Designing an antibody against an HMA domain

The surface this antibody Fv covers lies mainly along the β-strands of an HMA domain-containing protein from an endosymbiont of Galathealinum brachiosum, where aromatic side chains sit among polar and charged ones. All structures here are computer models, and all effects on binding are predicted from them rather than measured.

Target sequence: MSEQHYFRINGLNDESCVLKIEKALQAKSGVESFEIDFESEMAFIKSELSAEEISRVIDKEGYNAILIPE

Starting design: VH: QVQLVESGGVVVQPGGSLRLSCAASGFTFSDYAMHWVRQAPGKGLEWVSLIEGDGGDTHYSDSVKGRFTISRDNSKNSLYLQMNSLRTEDTALYYCAKNKSKYNGFETIDAWGQGTLVTVSS VL: QSVLTQPPSASGTPGQRVTISCSGSSANIGGNFVNWYQHLPGTAPKLLIYSNRGRPSGVPDRFSGSKSGTSASLAISGLQSEDEADYYCAADDNSGNVVFGGGTKLTVL

Numbering is sequential along each chain. Binder residues carry VH or VL, and unprefixed residues belong to the target. Initially, CDR-H3 lies against S33, F34, E35 and F44, while CDR-L1 and CDR-L2 cover Q4, Y6, F44 and K46. Each step alters the best design so far and is compared with it.

Step 1. Should I worry that VL F33A and VL R53K might wreck binding? Result: Yes, binding is predicted to worsen. VL F33 in CDR-L1 rested against Q4, Y6, F44 and I45, while VL R53 in CDR-L2 lay on Y6 and hydrogen-bonded to the P69 backbone. The variant cannot be placed reliably, but alanine probably leaves the aromatic patch poorly covered, and lysine may not replace arginine's flat guanidinium group.

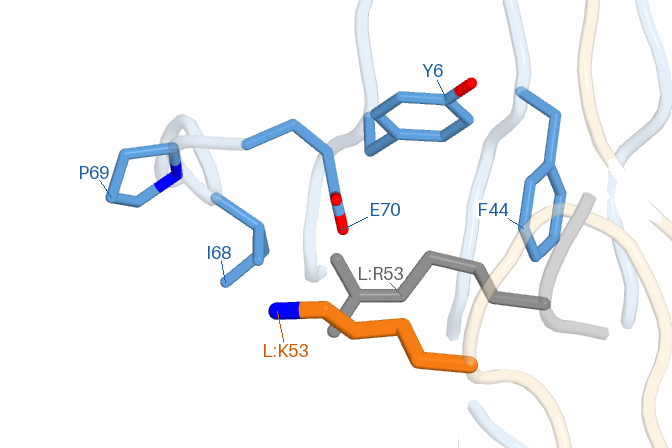
VL R53K near Y6, F44 and P69, with the old side chain gray, the new one orange and target residues blue. In every panel, a dashed line is a polar contact in that particular model; the discussion ignores those that don't recur across predictions.

Step 2. Would you expect VH Y103N, VL G31S and VL G54K to help the binder engage the target? Result: No, they are predicted to hinder it severely. VH Y103 in CDR-H3 grazed Q26 and F34, VL G54 in CDR-L2 grazed F44, and the VL G31 backbone in CDR-L1 hydrogen-bonded to Q4 and K46. No dependable pose emerges, so the cause is unclear.

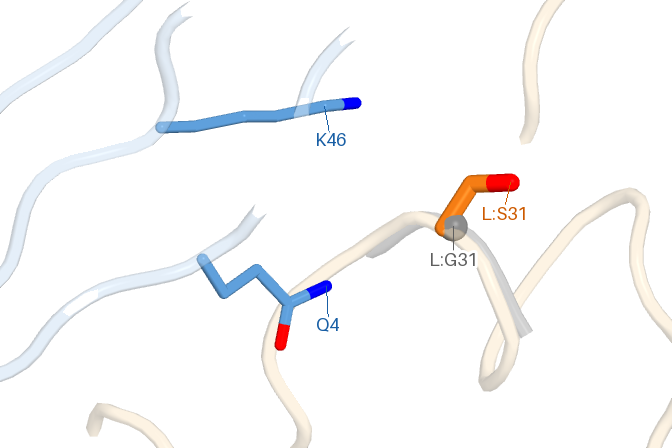
VL G31S near Q4 and K46, with the variant laid onto the earlier pose.

Step 3. What do you predict VH S101M and VL G31D do to complex formation? Result: It is predicted to be disfavoured. Methionine lacks the hydroxyl through which VH S101 in CDR-H3 bonded to E35. Aspartate might seem suited to K46, but replacing glycine could strain the backbone that contacts it. The pose is too uncertain to check either idea.

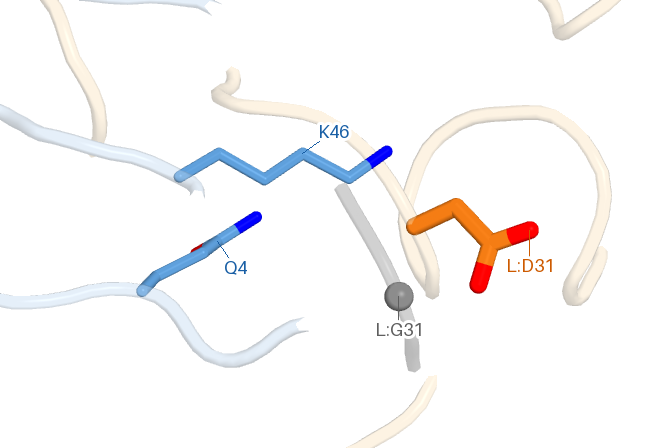
VL G31D near Q4 and K46.

Step 4. Are VL G31P and VL R53F neutral for binding? Result: No, they are predicted to be detrimental. Proline restricts the backbone that bonded to Q4 and K46, and phenylalanine cannot supply arginine's hydrogen bond to P69. Either could matter, though the variant's placement is unreliable.

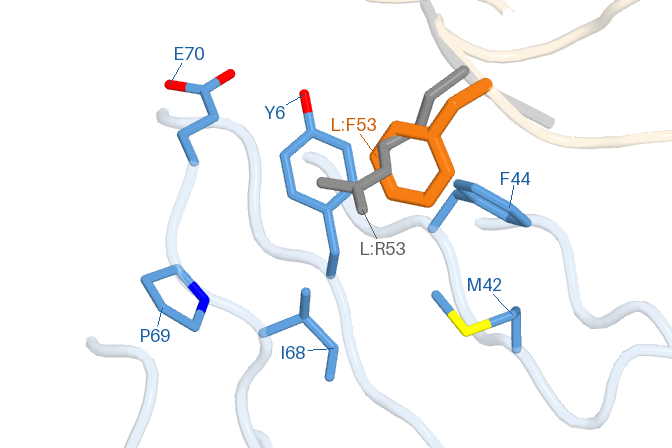
VL R53F near Y6, F44 and P69.

Step 5. What is the net effect on binding of VH T108N and VL S51N? Result: A predicted gain, and both changes are kept. VH T108 in CDR-H3 had no lasting contact, and VL S51 in CDR-L2 leaned on F44. Both asparagines now hydrogen-bond to E35, and VL N51 retains the F44 contact. Their amides suit a carboxylate, which probably explains the gain. Elsewhere, VH K100 gains a salt bridge to D37 and VH Y103 bonds to E22, while VH N104 loses F34.

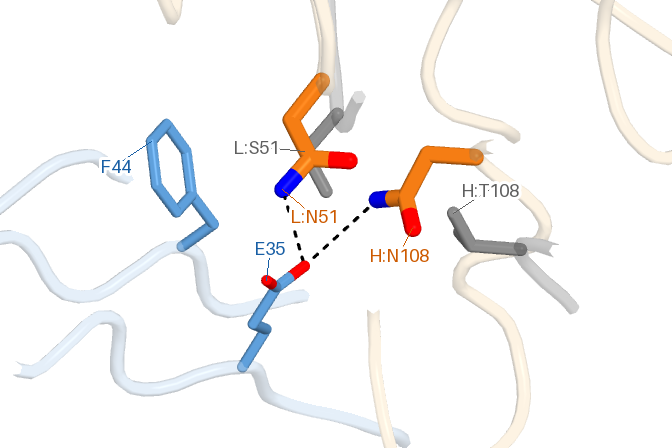
VL S51N and VH T108N near E35 and F44.

Step 6. How does a variant with VH N108Y, VL G54V and VL D92E stack up against the best design so far? Result: Ahead in predicted binding, so all are carried forward. VH Y108 preserves the hydrogen bond to E35, and VL V54 sets a hydrophobic side chain against F44, which glycine only brushed. In CDR-L3, the longer VL E92 forms a salt bridge with K46 where aspartate had no stable contact. Meanwhile, VH K100 trades E35 and D37 for E39. No single change can be credited.

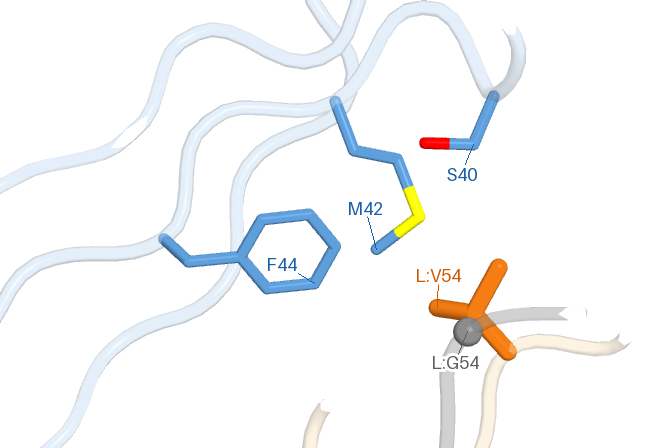
VL G54V near S40, M42 and F44.

Step 7. Is there reason to fear that VH F106I, VL N51L and VL S57K might ruin binding? Result: Yes, predicted binding falls steeply. VH F106 in CDR-H3 spanned S33, F34, E35 and F44, VL N51 bonded to E35, and the VL S57 backbone in CDR-L2 bonded to E39. No trustworthy pose remains. Isoleucine may lack the ring's breadth, and leucine offers E35 no hydrogen bond.

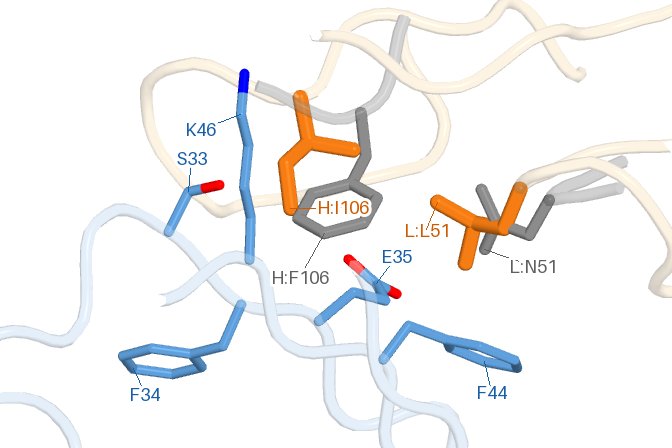
VH F106I and VL N51L near S33, F34, E35 and F44.

Step 8. Would you expect VH N104T, VH Y108R and VL R53H to aid engagement? Result: No, they are predicted to impair it greatly. VH T104 in CDR-H3 skims S33 as asparagine did, and VH R108 replaces the hydrogen bond to E35 with a salt bridge. VL H53 stays on Y6 but loses the P69 bond, perhaps because it is shorter. The contacts hardly account for so large a drop.

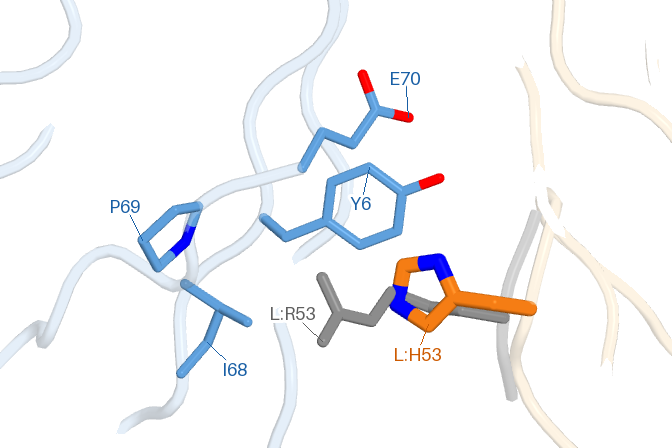
VL R53H near Y6 and P69.

Step 9. What is your prediction for complex formation with VH G53A, VH N99Q and VH E107A? Result: It is predicted to be about the same, and the changes are not kept. These positions, the first in CDR-H2 and the others in CDR-H3, make no sustained target contact before or after. The salt bridge from VL E92 to K46 disappears, suggesting that it is dispensable.

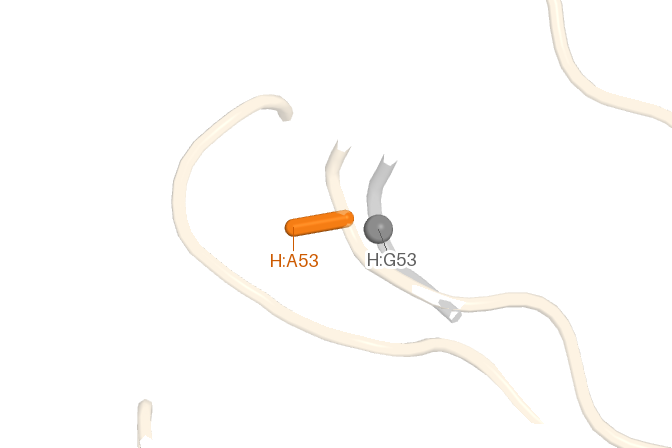
VH G53A, with no target residue close enough to be drawn.

Step 10. Is the combination of VH K102R, VL F33L and VL G96K neutral for binding? Result: No, it is predicted to be beneficial, and it is carried forward. VL L33 gives up contact with K46 but still covers Q4, Y6 and F44, so a ring seems unnecessary there. VH R102 in CDR-H3 brushes L19 and E22, and VL K96 in CDR-L3 brushes S33, both from previously unengaged positions. VH Y103 loses E22 and F34, but VH F106 regains K46 and VH N104 recovers its backbone-to-backbone hydrogen bond with F34. This reseating of CDR-H3 may underlie the gain.

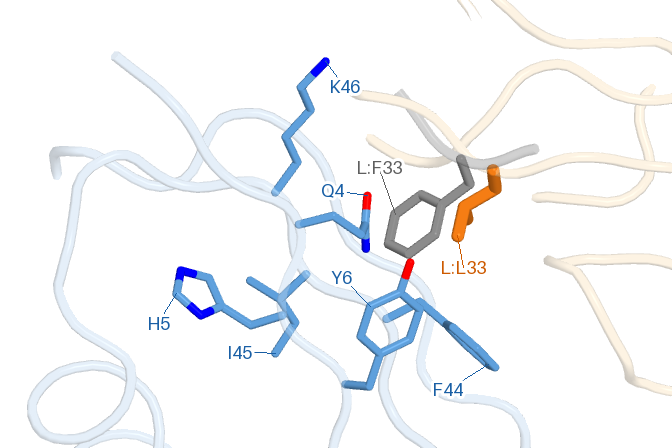
VL F33L near Q4, Y6, F44 and K46.

Step 11. What net effect on binding comes from VH Y103N, VH Y108F and VL S57G? Result: A large predicted loss. VH N103 loses tyrosine's contact with Q26, and VH F108, lacking the hydroxyl, no longer bonds to E35. A backbone bond from VL G57 to E39 and a salt bridge from VH K100 to E35 do not compensate. VH Y103N also appeared in step 2, making it a suspect, though never an isolated one.

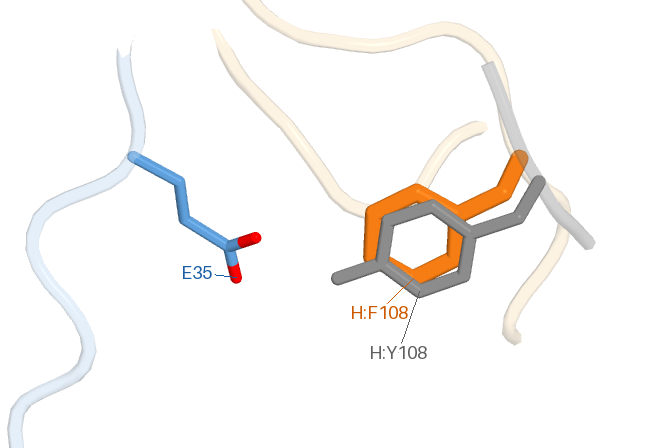
VH Y108F beside E35.

Step 12. How does the variant with VH F106Y and VH Y108R compare with the best design so far? Result: Far behind in predicted binding. VH Y106 keeps most of the ring's contacts and adds hydrogen bonds to Q4 and the backbone of F44, I45 and K46. VH R108 again forms a salt bridge with E35 in place of tyrosine's hydrogen bond and packing. The contacts do not explain the loss, although burying a hydroxyl can be costly and VH Y108R also featured in step 8.

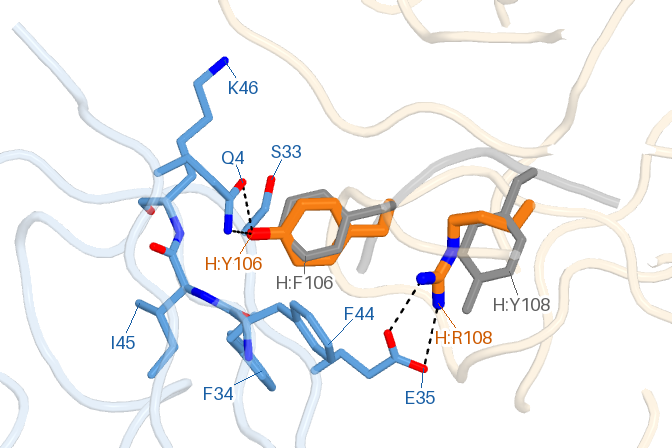
VH F106Y and VH Y108R near Q4, E35, F44 and K46.

Step 13. Should I be concerned that VH F106V and VL S57R might spoil binding? Result: Yes, it is predicted to worsen sharply. VH F106 reached Q4, S33, F34, E35, F44 and K46, whereas VL S57 only skimmed E39. The variant's pose is uncertain, but valine is probably too small to fill the ring's place, echoing step 7.

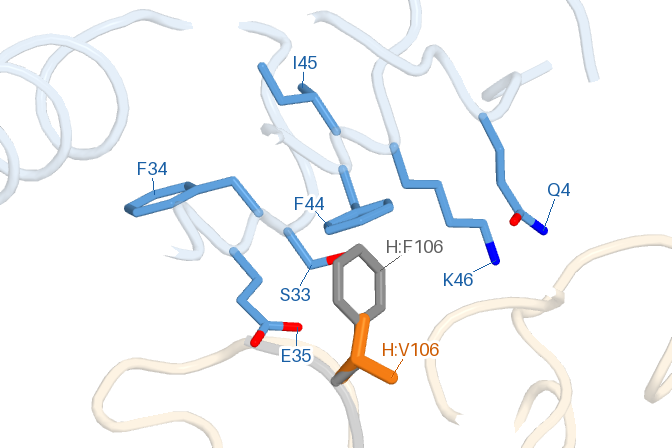
VH F106V near S33, F34, E35, F44 and K46.

Step 14. Would you expect VH S101H, VH Y103W and VH G105A to improve engagement? Result: No, they are predicted to hamper it badly. VH S101 bonded to E35, VH Y103 rested on Q26, and VH G105 lay lightly against S33 and F34. Each replacement is bulkier and may crowd CDR-H3, though there is no credible pose to confirm this.

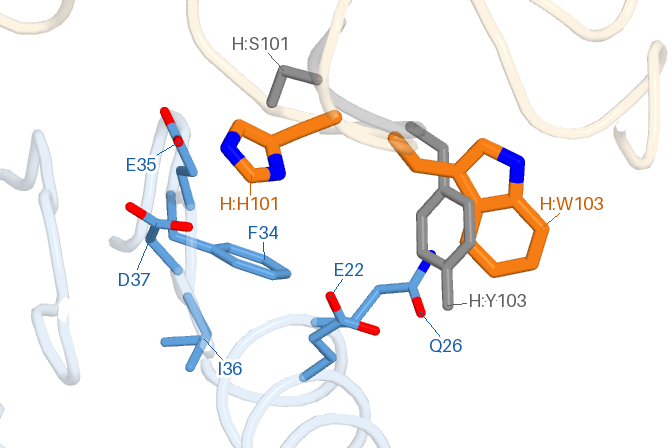
VH S101H and VH Y103W near Q26, F34 and E35.

Step 15. What would you predict for complex formation after VH G105N and VL S57T? Result: It is predicted to be strongly disfavoured. VH N105 now presses on F34 and bonds to its backbone, and VL T57 bonds to E39. However, VH N104 loses its hold on F34 and VH S101 loses its bond to E35. A side chain replacing glycine seems to displace its neighbours.

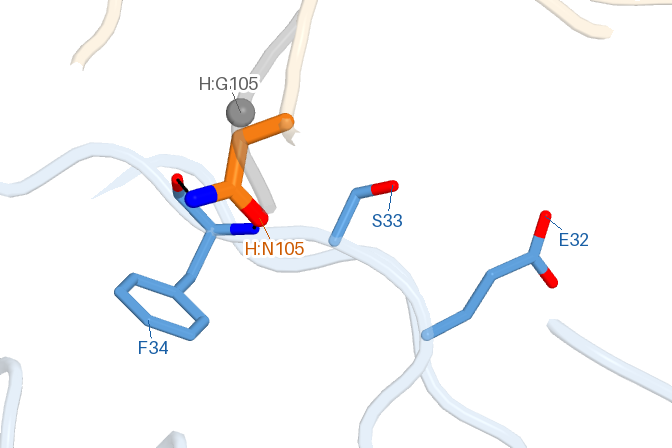
VH G105N near E32, S33 and F34.

Step 16. Are VL N51I and VL R53P neutral as far as binding goes? Result: No, they are predicted to be very detrimental. Isoleucine cannot reproduce the bond from VL N51 to E35, nor proline the bond from VL R53 to P69. Proline may also distort CDR-L2, but the modelled placement is too doubtful to tell.

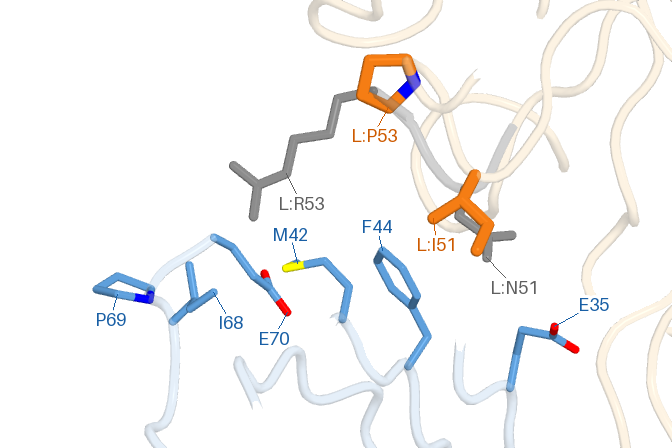
VL N51I and VL R53P near E35, F44 and P69.

Step 17. What is the net effect on binding of VH G105H, VL N52I and VL R53Y? Result: A heavy predicted loss. The binder adopts a different pose, with VH H105 against E35 and F44 and its backbone bonded to Y6 and E35. VL I52 in CDR-L2 loses asparagine's bond to Y6 and just reaches I68, while VL Y53 leaves P69 for M42. Added bulk and lost polar anchors may together force the shift.

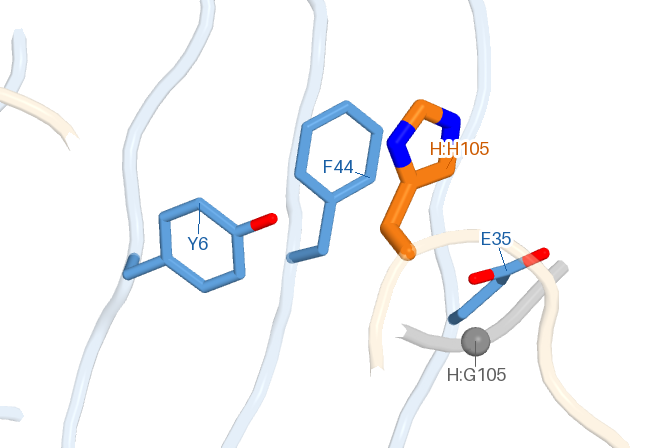
VH G105H near Y6, E35 and F44, with the old binder laid onto the new pose.

The best design overall comes from step 10, and carries VH K102R, VH T108Y, VL F33L, VL S51N, VL G54V, VL D92E and VL G96K relative to the start. Its predicted binding is far better than the starting design's, and its interface is modelled with moderate confidence.

Final design: VH: QVQLVESGGVVVQPGGSLRLSCAASGFTFSDYAMHWVRQAPGKGLEWVSLIEGDGGDTHYSDSVKGRFTISRDNSKNSLYLQMNSLRTEDTALYYCAKNKSRYNGFEYIDAWGQGTLVTVSS VL: QSVLTQPPSASGTPGQRVTISCSGSSANIGGNLVNWYQHLPGTAPKLLIYNNRVRPSGVPDRFSGSKSGTSASLAISGLQSEDEADYYCAAEDNSKNVVFGGGTKLTVL

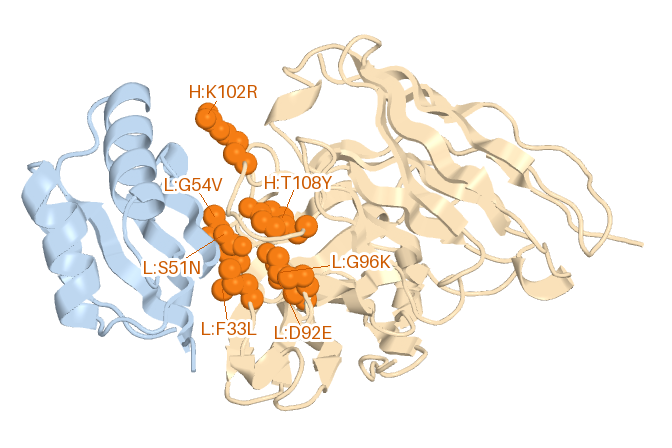
The final complex, with the target pale blue, the binder pale orange and side chains that differ from the start as orange spheres.

What does this target want? Changes always came in groups, so individual preferences are inferences. The predictions favour surrounding E35 with uncharged hydrogen-bond donors: VH S101, VH Y108 and VL N51. They favour hydrophobic cover around F44, with phenylalanine at VH 106, leucine at VL 33 and possibly valine at VL 54. Around this core, VH N104 pairs with the F34 backbone, VH Y103 rests on Q26, and VL G31 and VL N32 bond to K46. VL Y50 bonds to D37, VL N52 to Y6, and the long VL R53 to the P69 backbone.

The predictions argue against replacing the glycines at VH 105 and VL 31, swapping out VH F106 or VL R53, or putting purely hydrophobic side chains where E35 has its donors. Nor do they reward every added polar contact: both variants with arginine at VH 108 gain a salt bridge yet fall far behind.